# Designing a minibinder for a bacterial DUF2622 domain-containing protein

How can a small protein fit a surface that mixes exposed backbone, greasy side chains and both kinds of charge? This site on a bacterial DUF2622 domain-containing protein offers a strand edge, a tryptophan, valines, and arginines with acidic neighbours. Any polar group that a binder buries here needs a partner to replace the water it loses.

Target sequence: MTNFVTRVELHSATSDDYEALHTHMAAKGFKRTIVGGDGVTYNLPSATYSYVGNATTETVRDAARAAANSTGKSSWIVSTEGLSSWYLPNA

Starting binder, 87 residues: MSEAQKRFEERLVELLKENLGDEAEIISLTYNEDKEDYSLIIKYKGFLLKMSFDFEDLDYEDPEDAEAAAELILEFAEDLAGLRENQ

Computed backbone of the complex, before any changes:
Amino acid sequence: MTNFVTRVELHSATSDDYEALHTHMAAKGFKRTIVGGDGVTYNLPSATYSYVGNATTETVRDAARAAANSTGKSSWIVSTEGLSSWYLPNA
Amino acid sequence: MSEAQKRFEERLVELLKENLGDEAEIISLTYNEDKEDYSLIIKYKGFLLKMSFDFEDLDYEDPEDAEAAAELILEFAEDLAGLRENQ
Repeated sequence: MTNFVTRVELHSATSDDYEALHTHMAAKGFKRTIVGGDGVTYNLPSATYSYVGNATTETVRDAARAAANSTGKSSWIVSTEGLSSWYLPNA
Repeated sequence: MSEAQKRFEERLVELLKENLGDEAEIISLTYNEDKEDYSLIIKYKGFLLKMSFDFEDLDYEDPEDAEAAAELILEFAEDLAGLRENQ
């Protein structure tokens, strides 16, 4: 089970377009919160989403692309595996 | 890849280095021709970030697009670092 974080920037977009984005992202299984290692739920910054699943980063980003395309706006999307397994502890 | 795309990559890396400073290390920026997307790996604030990005209608000839791309990546990296501090 892997936690992914994705950020979507819509271009030439209104607040209504971002509300539609949130709805489309939710339909794809994205959430606007993330559960930390302490079990506490945190709010993510604007247009930033979490996804928990057995997937690749590319698959998660492609799902976000489909959601963003549903708004009809041009967009830039960046996705990363969360803060687990891929980072070094702070030395 | 085109000369414009090479200049975009160089400018993006330059901007990331300037704005992340000594706290960060750019490990790689790799273009995947099959997917037509980028993979960026950085070491930042004690953790390793591997990012995949899909930038629609990116204009490699427009230096403002390199600046906008860097800004988005920097904001994302800062937000991810903040999430680590809250866990």

All structures and binding effects described here are computed, and none has been measured. Each mutant is made from the running best and compared with it, and every change is to the binder.

## p.Phe55Leu

Binder Phe55, in strand 3, packs against target Trp76. Is leucine here harmful or helpful to the complex?

Prediction: Helpful. This mutant becomes the running best.

Leucine keeps the Trp76 contact, and neighbouring binder Glu56 now packs against target Arg65. The smaller nonpolar side chain may fit more comfortably, though the contacts give no clear cause.

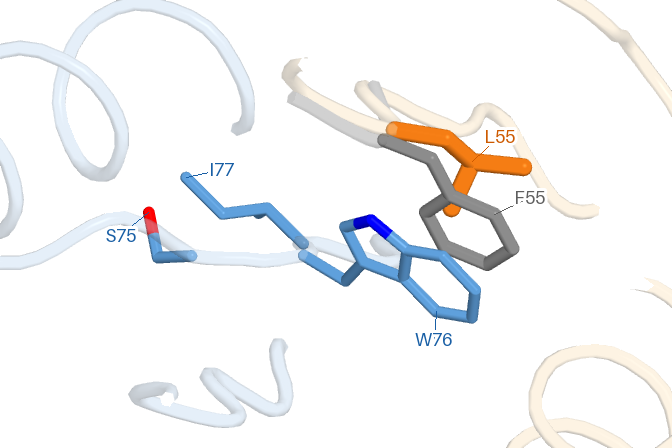
The p.Phe55Leu site with target Ser75, Trp76 and Ile77, showing the old side chain in gray, the new in orange and target residues in blue. Throughout, dashed lines are the polar contacts of just the one model drawn; the text goes by what most predictions agree on, which may be fewer bonds.

## p.Asp54Phe

Binder Asp54, in strand 3, forms a salt bridge with target Arg65, rests on Arg61, pairs its backbone with Ile77 and lies near like-charged Asp62. Would you expect phenylalanine to loosen the binder's hold?

Prediction: Yes, it loosens.

The ring packs on both arginines and backbone pairing survives, but binder positions 54 and 56 both lose their salt bridges to Arg65. Packing apparently cannot replace that charge pairing.

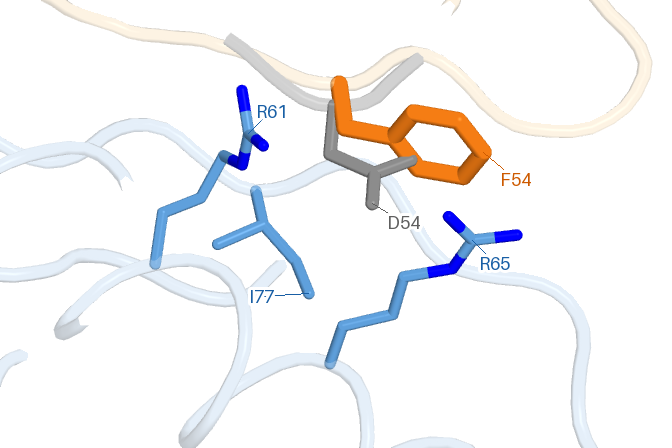
Close-up of p.Asp54Phe with target Arg61, Arg65 and Ile77.

## p.Asp54Trp

The running best still has Asp54 bridging to target Arg65. Would ordering tryptophan here give you a better binder?

Prediction: No, a worse binder.

The indole covers target Arg61, Arg65 and Ile77, yet the same two salt bridges disappear. Relief from Asp62's nearby negative charge seems not to repay their loss.

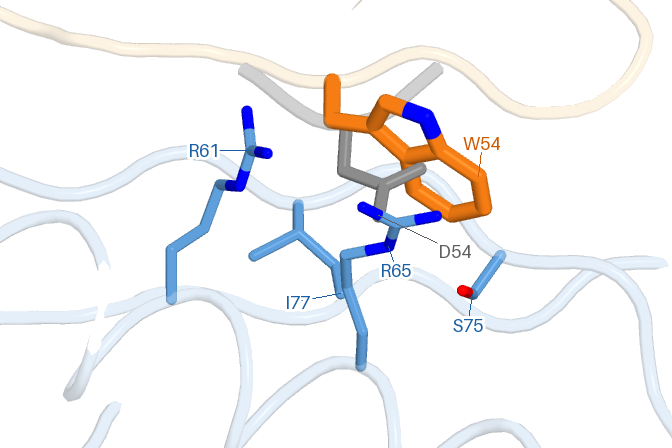
Close-up of p.Asp54Trp with target Arg61, Arg65, Ser75 and Ile77.

## p.Leu58Trp

Binder Leu58, in the loop after strand 3, leans on target Trp76. What verdict describes the binding consequence of tryptophan here?

Prediction: Decline.

The new ring also touches Trp76, but binder Ala69 no longer does. Extra bulk may disturb the cluster of side chains around the target's indole.

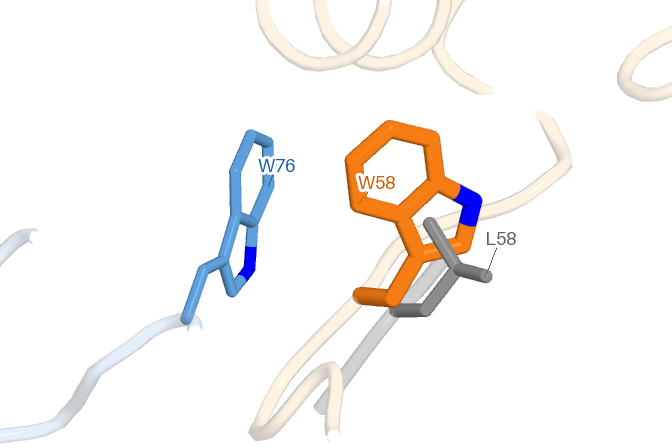
Close-up of p.Leu58Trp with target Trp76.

## p.Lys43Leu

Binder Lys43, in strand 2, has no lasting contact with the target. Does leucine harm or help the complex?

Prediction: Neither; roughly neutral. The running best keeps Lys43.

Leucine finds no steady partner either, which probably explains why removing the charge matters little.

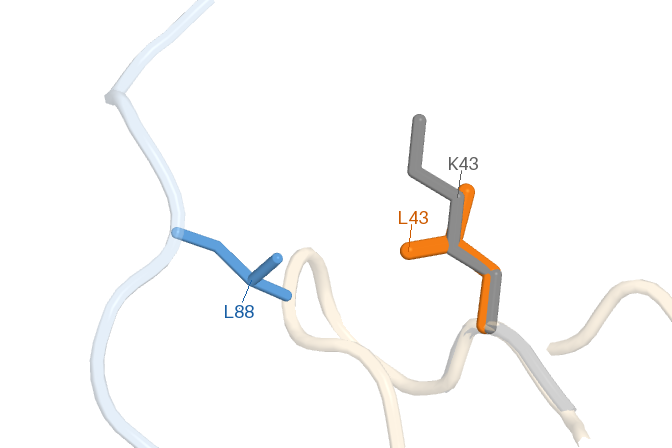
Close-up of p.Lys43Leu with target Leu88.

## p.Asp37Gln + p.Glu56Thr + p.Asp79Glu

Three binder acids form salt bridges: Asp37 (strand 2) with target Arg61, Glu56 (loop) with Arg65, and Asp79 (helix 2) with Arg7. Glu56 also hydrogen-bonds to target Ser75 and Trp76. Would you expect these changes to loosen the hold?

Prediction: Yes, it loosens greatly.

Glu79 keeps its bridge, but Gln37 and Thr56 offer their arginines only neutral hydrogen bonds, and the Ser75 bonds vanish. Losing two charge pairs is a plausible cause, although no single change can be blamed.

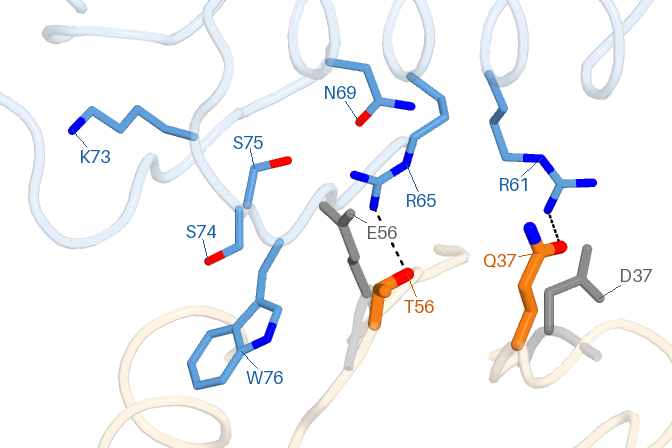
Close-up of p.Asp37Gln + p.Glu56Thr with target Arg61, Arg65, Ser75 and Trp76.

## p.Phe47Asp

Binder Phe47, in strand 3, only grazes target Ser85 in the running best. Would ordering the aspartate version get you a better binder?

Prediction: No, a worse one.

Aspartate hydrogen-bonds to Ser85, but binder Glu56 loses its backbone pairing with target Ser75. Aspartate is a poor strand former, so it may unsettle strand 3.

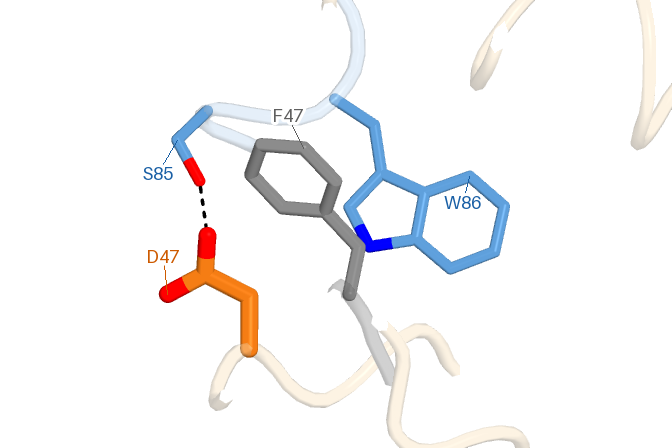
Close-up of p.Phe47Asp with target Ser85 and Trp86.

## p.Lys35Glu

Binder Lys35, in a loop, brushes target Glu58. What effect does reversing its charge have on binding?

Prediction: None. The running best stays as it is.

Glu35 forms a salt bridge with target Arg61, while binder Asp37 and Ser52 lose their bonds to that arginine. This looks like an exchange of partners with little net gain.

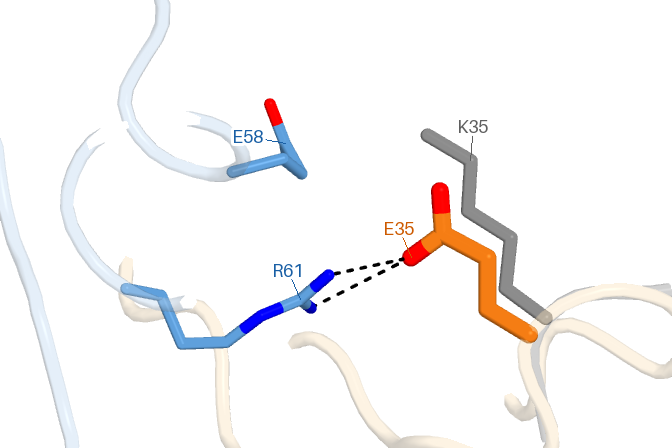
Close-up of p.Lys35Glu with target Glu58 and Arg61.

## p.Glu56Ile

The binder's loop residue Glu56 bridges to target Arg65, packs on Ser74 and hydrogen-bonds to Ser75 and Trp76. Is isoleucine harmful or helpful?

Prediction: Harmful.

Isoleucine retains packing on Arg65 and the bond to Trp76, but loses the salt bridge and both serine contacts. As with threonine, a branched, uncharged side chain seems unable to do glutamate's several jobs.

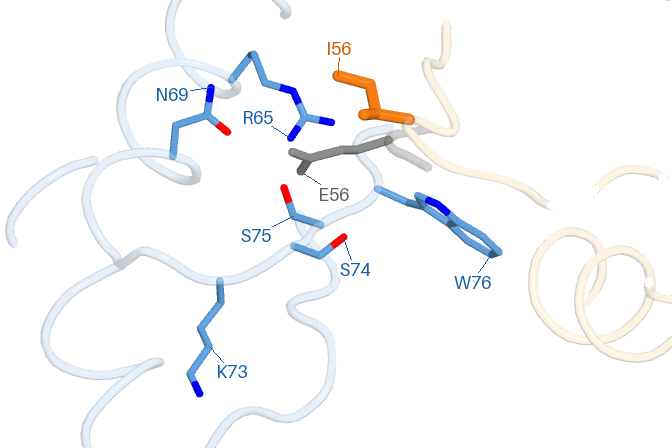
Close-up of p.Glu56Ile with target Arg65, Ser74, Ser75 and Trp76.

## p.Lys35Glu + p.Ala68Gly + p.Asn86Ala

Binder Lys35 lies by target Glu58. In binder helix 2, Ala68 packs on target Trp76, and Asn86 makes a backbone hydrogen bond to target Tyr42. Would you expect this combination to loosen the hold?

Prediction: No, it tightens it. All three changes enter the running best.

Glu35 bridges to target Arg61, and this time binder Asp37 keeps its bridge too. Binder Ser52 switches from Arg61 to Glu58. Ala86 adds packing on Tyr42, while Gly68 scarcely reaches Trp76. Since p.Lys35Glu alone is neutral, the gain probably involves the other changes, but their shares are unknown.

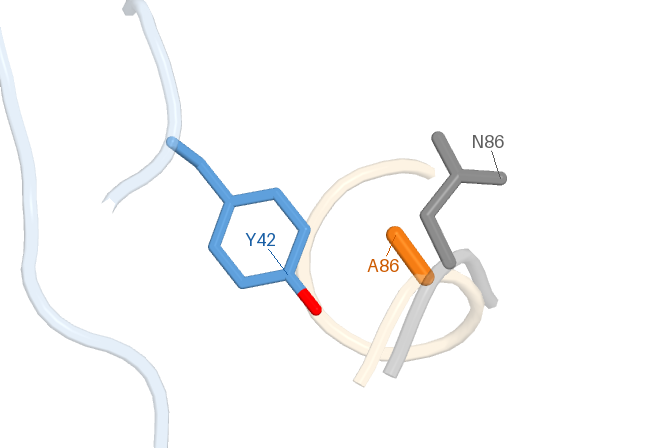
Close-up of p.Asn86Ala with target Tyr42.

## p.Leu48Phe + p.Leu55Ile + p.Leu80Tyr

In binder strand 3, Leu48 has no steady partner and Leu55 touches target Trp76. Binder Leu80, in helix 2, rests on target Val5. Would ordering this mutant give you a better binder?

Prediction: No, a worse binder.

Phe48 finds no partner, and Ile55 still touches Trp76. Tyr80 leaves Val5 for target Thr80, Gly82, Leu83 and Trp86. Its bulk or isoleucine's branching could spoil the fit, but this mutant cannot separate them.

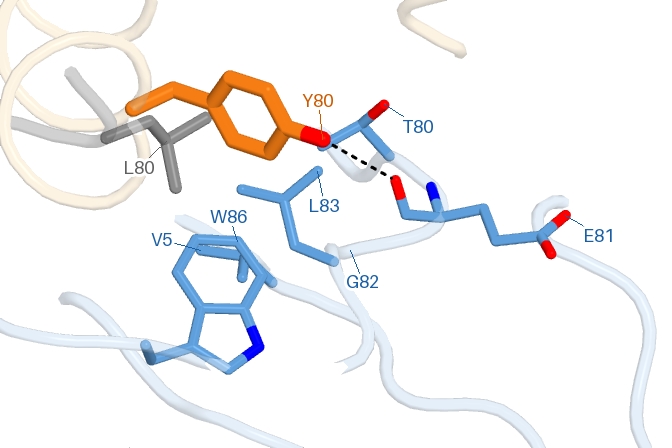
Close-up of p.Leu80Tyr with target Val5, Thr80, Gly82, Leu83 and Trp86.

## p.Leu72Phe

Binder Leu72, in helix 2, sits against target Arg7, Trp76 and Val78. Which verdict sums up the effect of phenylalanine on binding?

Prediction: Decline.

The ring additionally reaches target Glu9 and Ile77, while bonds around target Arg61 rearrange and binder Glu35 loses its salt bridge. A larger side chain may wedge the helix against the sheet and strain contacts elsewhere.

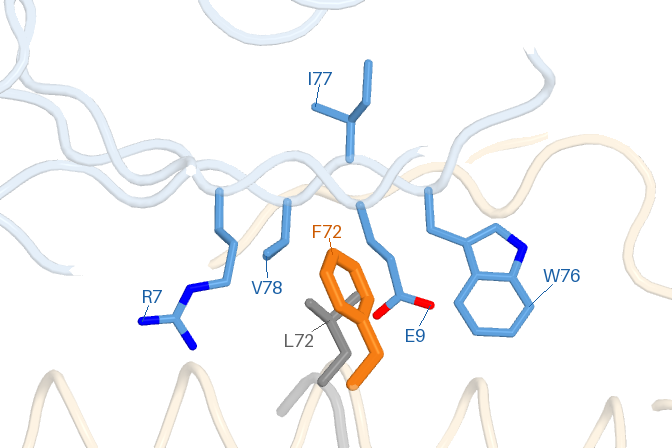
Close-up of p.Leu72Phe with target Arg7, Glu9, Trp76, Ile77 and Val78.

## p.Ser52Thr + p.Leu72Trp + p.Leu80Phe

Binder Ser52, in strand 3, hydrogen-bonds to target Glu58 and pairs with the Ser79 backbone. Binder Leu72 touches target Arg7, Trp76 and Val78, and Leu80 touches Val5. Do these changes harm or help the complex?

Prediction: They harm it.

Thr52 loses the Glu58 bond. Both rings add contacts, including a hydrogen bond from Trp72 to target Glu9. However, binder Leu58 and Asp65 leave target Trp76, and binder Glu75 loses its bridge to Arg7. Crowding is plausible, though no change is isolated.

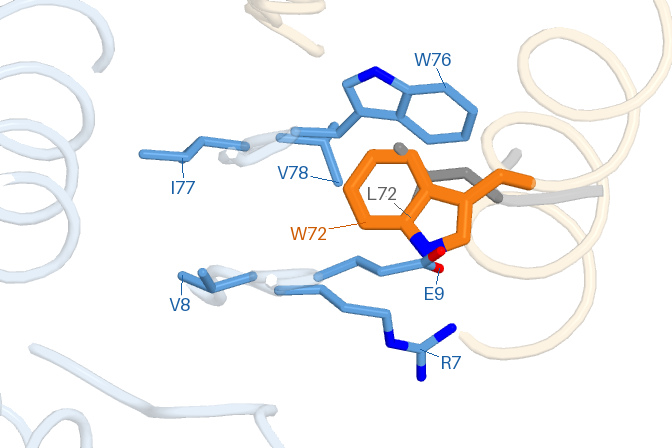
Close-up of p.Leu72Trp with target Arg7, Glu9, Trp76, Ile77 and Val78.

## p.Lys43Phe + p.Lys50Arg + p.Asp54Glu

Binder Lys43 has no steady contact, the backbone of Lys50 in strand 3 bonds to target Thr80, and Asp54 engages target Arg61 and Arg65. Would you expect these changes to loosen the hold?

Prediction: Yes, it loosens.

Phe43 remains unengaged, and Arg50 pairs with the backbone of target Glu81. Glu54 keeps the Arg65 bridge but stops packing on Arg61. Side-chain length may matter alongside charge at position 54, although the accompanying changes leave this uncertain.

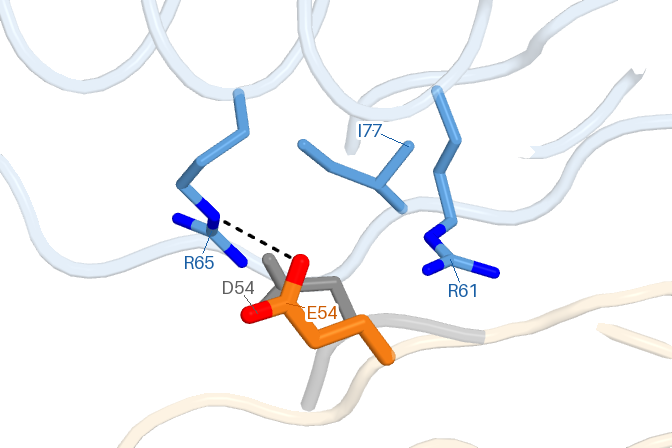
Close-up of p.Asp54Glu with target Arg61, Arg65 and Ile77.

## p.Phe47Tyr

Binder Phe47, in strand 3, now has no persistent target contact. Would ordering tyrosine here get you a better binder?

Prediction: No, an equivalent binder. The running best keeps Phe47.

Tyrosine packs on target Trp86 and Tyr87, while binder Asp37 loses its Arg61 bridge, so the effects may cancel. Unlike aspartate, tyrosine preserves an aromatic side chain well suited to a strand.

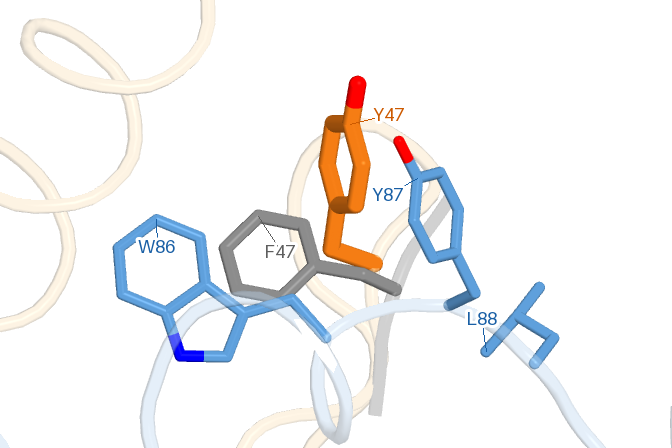
Close-up of p.Phe47Tyr with target Trp86, Tyr87 and Leu88.

## p.Asp79Trp

Binder Asp79, in helix 2, bridges to target Arg7 and packs on Pro45. What does tryptophan mean for binding?

Prediction: Decline.

The Pro45 contact survives, but the salt bridge does not. Arg7 probably benefits more from an acidic partner than from a nearby ring.

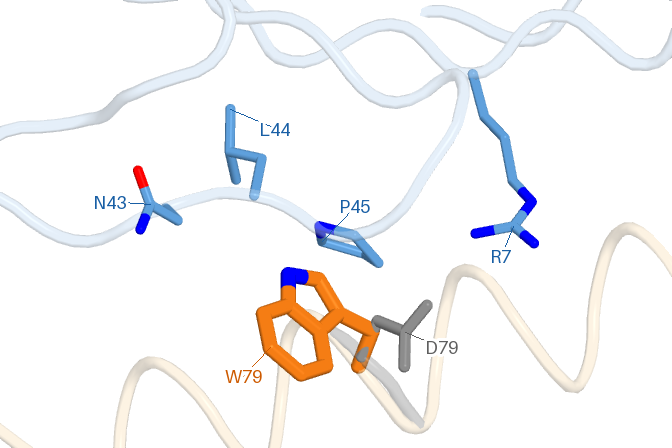
Close-up of p.Asp79Trp with target Arg7, Asn43, Leu44 and Pro45.

## p.Asp37Leu + p.Ala69Phe + p.Leu83Arg

Binder Asp37 bridges to target Arg61. In binder helix 2, Ala69 touches target Trp76, and Leu83 meets the target's Leu44 and Leu83. Is this set harmful or helpful?

Prediction: Harmful.

The binder shifts on the target. Leu37 packs on target Thr57, Glu58 and Arg61, Phe69 extends to Val78, and Arg83 merely skims Tyr42. Both salt bridges to Arg61 and the leucine contacts are gone. Either loss, or the added bulk, could be responsible.

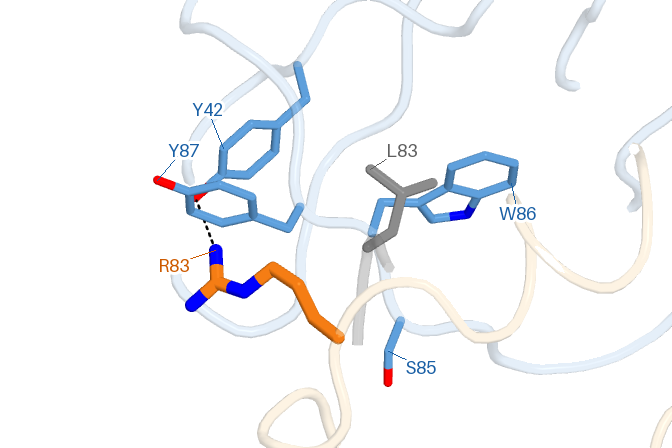
Close-up of p.Leu83Arg with target Tyr42, Ser85, Trp86 and Tyr87, the old binder superimposed on the new pose.

## p.Phe53Pro + p.Leu72Phe + p.Gln87Asn

Binder Phe53, in strand 3, packs on target Val78 and makes a backbone bond to Arg61. Binder Leu72 lies against target Arg7, Trp76 and Val78, and the terminal Gln87 bonds to the backbone of target Gly37. Would you expect these changes to loosen the hold?

Prediction: Yes, it loosens.

Pro53 keeps both contacts, Phe72 again reaches target Glu9 and Ile77, and Asn87 moves to target Tyr87. Binder Glu35 loses its Arg61 bridge, and Glu56 its backbone pairing with Ser75. Proline may distort the strand, but p.Leu72Phe is already unfavorable alone.

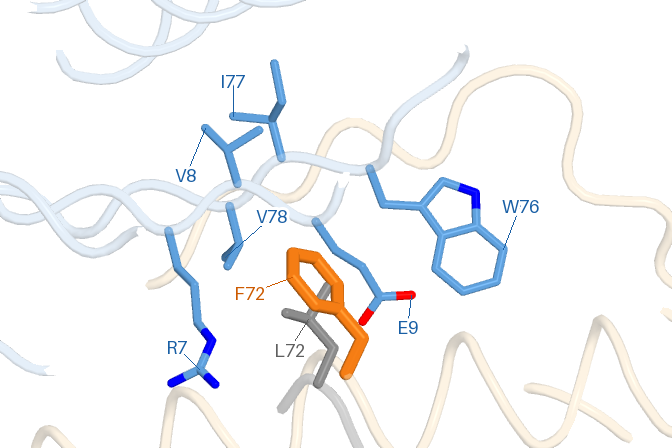
Close-up of p.Leu72Phe with target Arg7, Glu9, Trp76, Ile77 and Val78.

## The resulting design

The best design overall carries p.Lys35Glu + p.Phe55Leu + p.Ala68Gly + p.Asn86Ala. It is predicted to bind better than the starting design, and its interface is modelled with confidence.

Final sequence: MSEAQKRFEERLVELLKENLGDEAEIISLTYNEDEEDYSLIIKYKGFLLKMSFDLEDLDYEDPEDAEGAAELILEFAEDLAGLREAQ

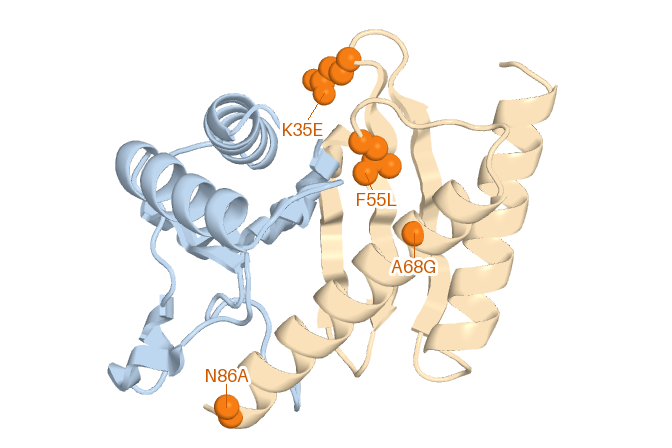
The final complex, with the target in pale blue, the binder in pale orange and side chains that differ from the start as orange spheres.

## What this target wants

The predictions favor a binder strand that pairs with the target's strand edge, with binder positions 52, 54 and 56 meeting target Ser79, Ile77 and Ser75. They also favor acids facing the target's arginines: Asp54 and Glu56 for Arg65, Glu35 and Asp37 for Arg61, and Glu75 and Asp79 for Arg7. Single changes support this most directly at positions 54, 56 and 79.

Around target Trp76 and Val78, the predictions favor moderate nonpolar side chains, with leucine at binder positions 55, 58 and 72. Binder Met51, Phe53 and Phe76 also cover Val78, while Leu80, Leu83 and Ala86 meet target Val5, Leu44 and Tyr42 respectively. Binder position 43 tolerates leucine, and position 47 accepts phenylalanine or tyrosine.

The predictions argue against trading salt bridges for hydrophobic surface, putting aspartate at binder position 47, and enlarging position 58 or 72 to an aromatic ring, even when that ring touches more of the target.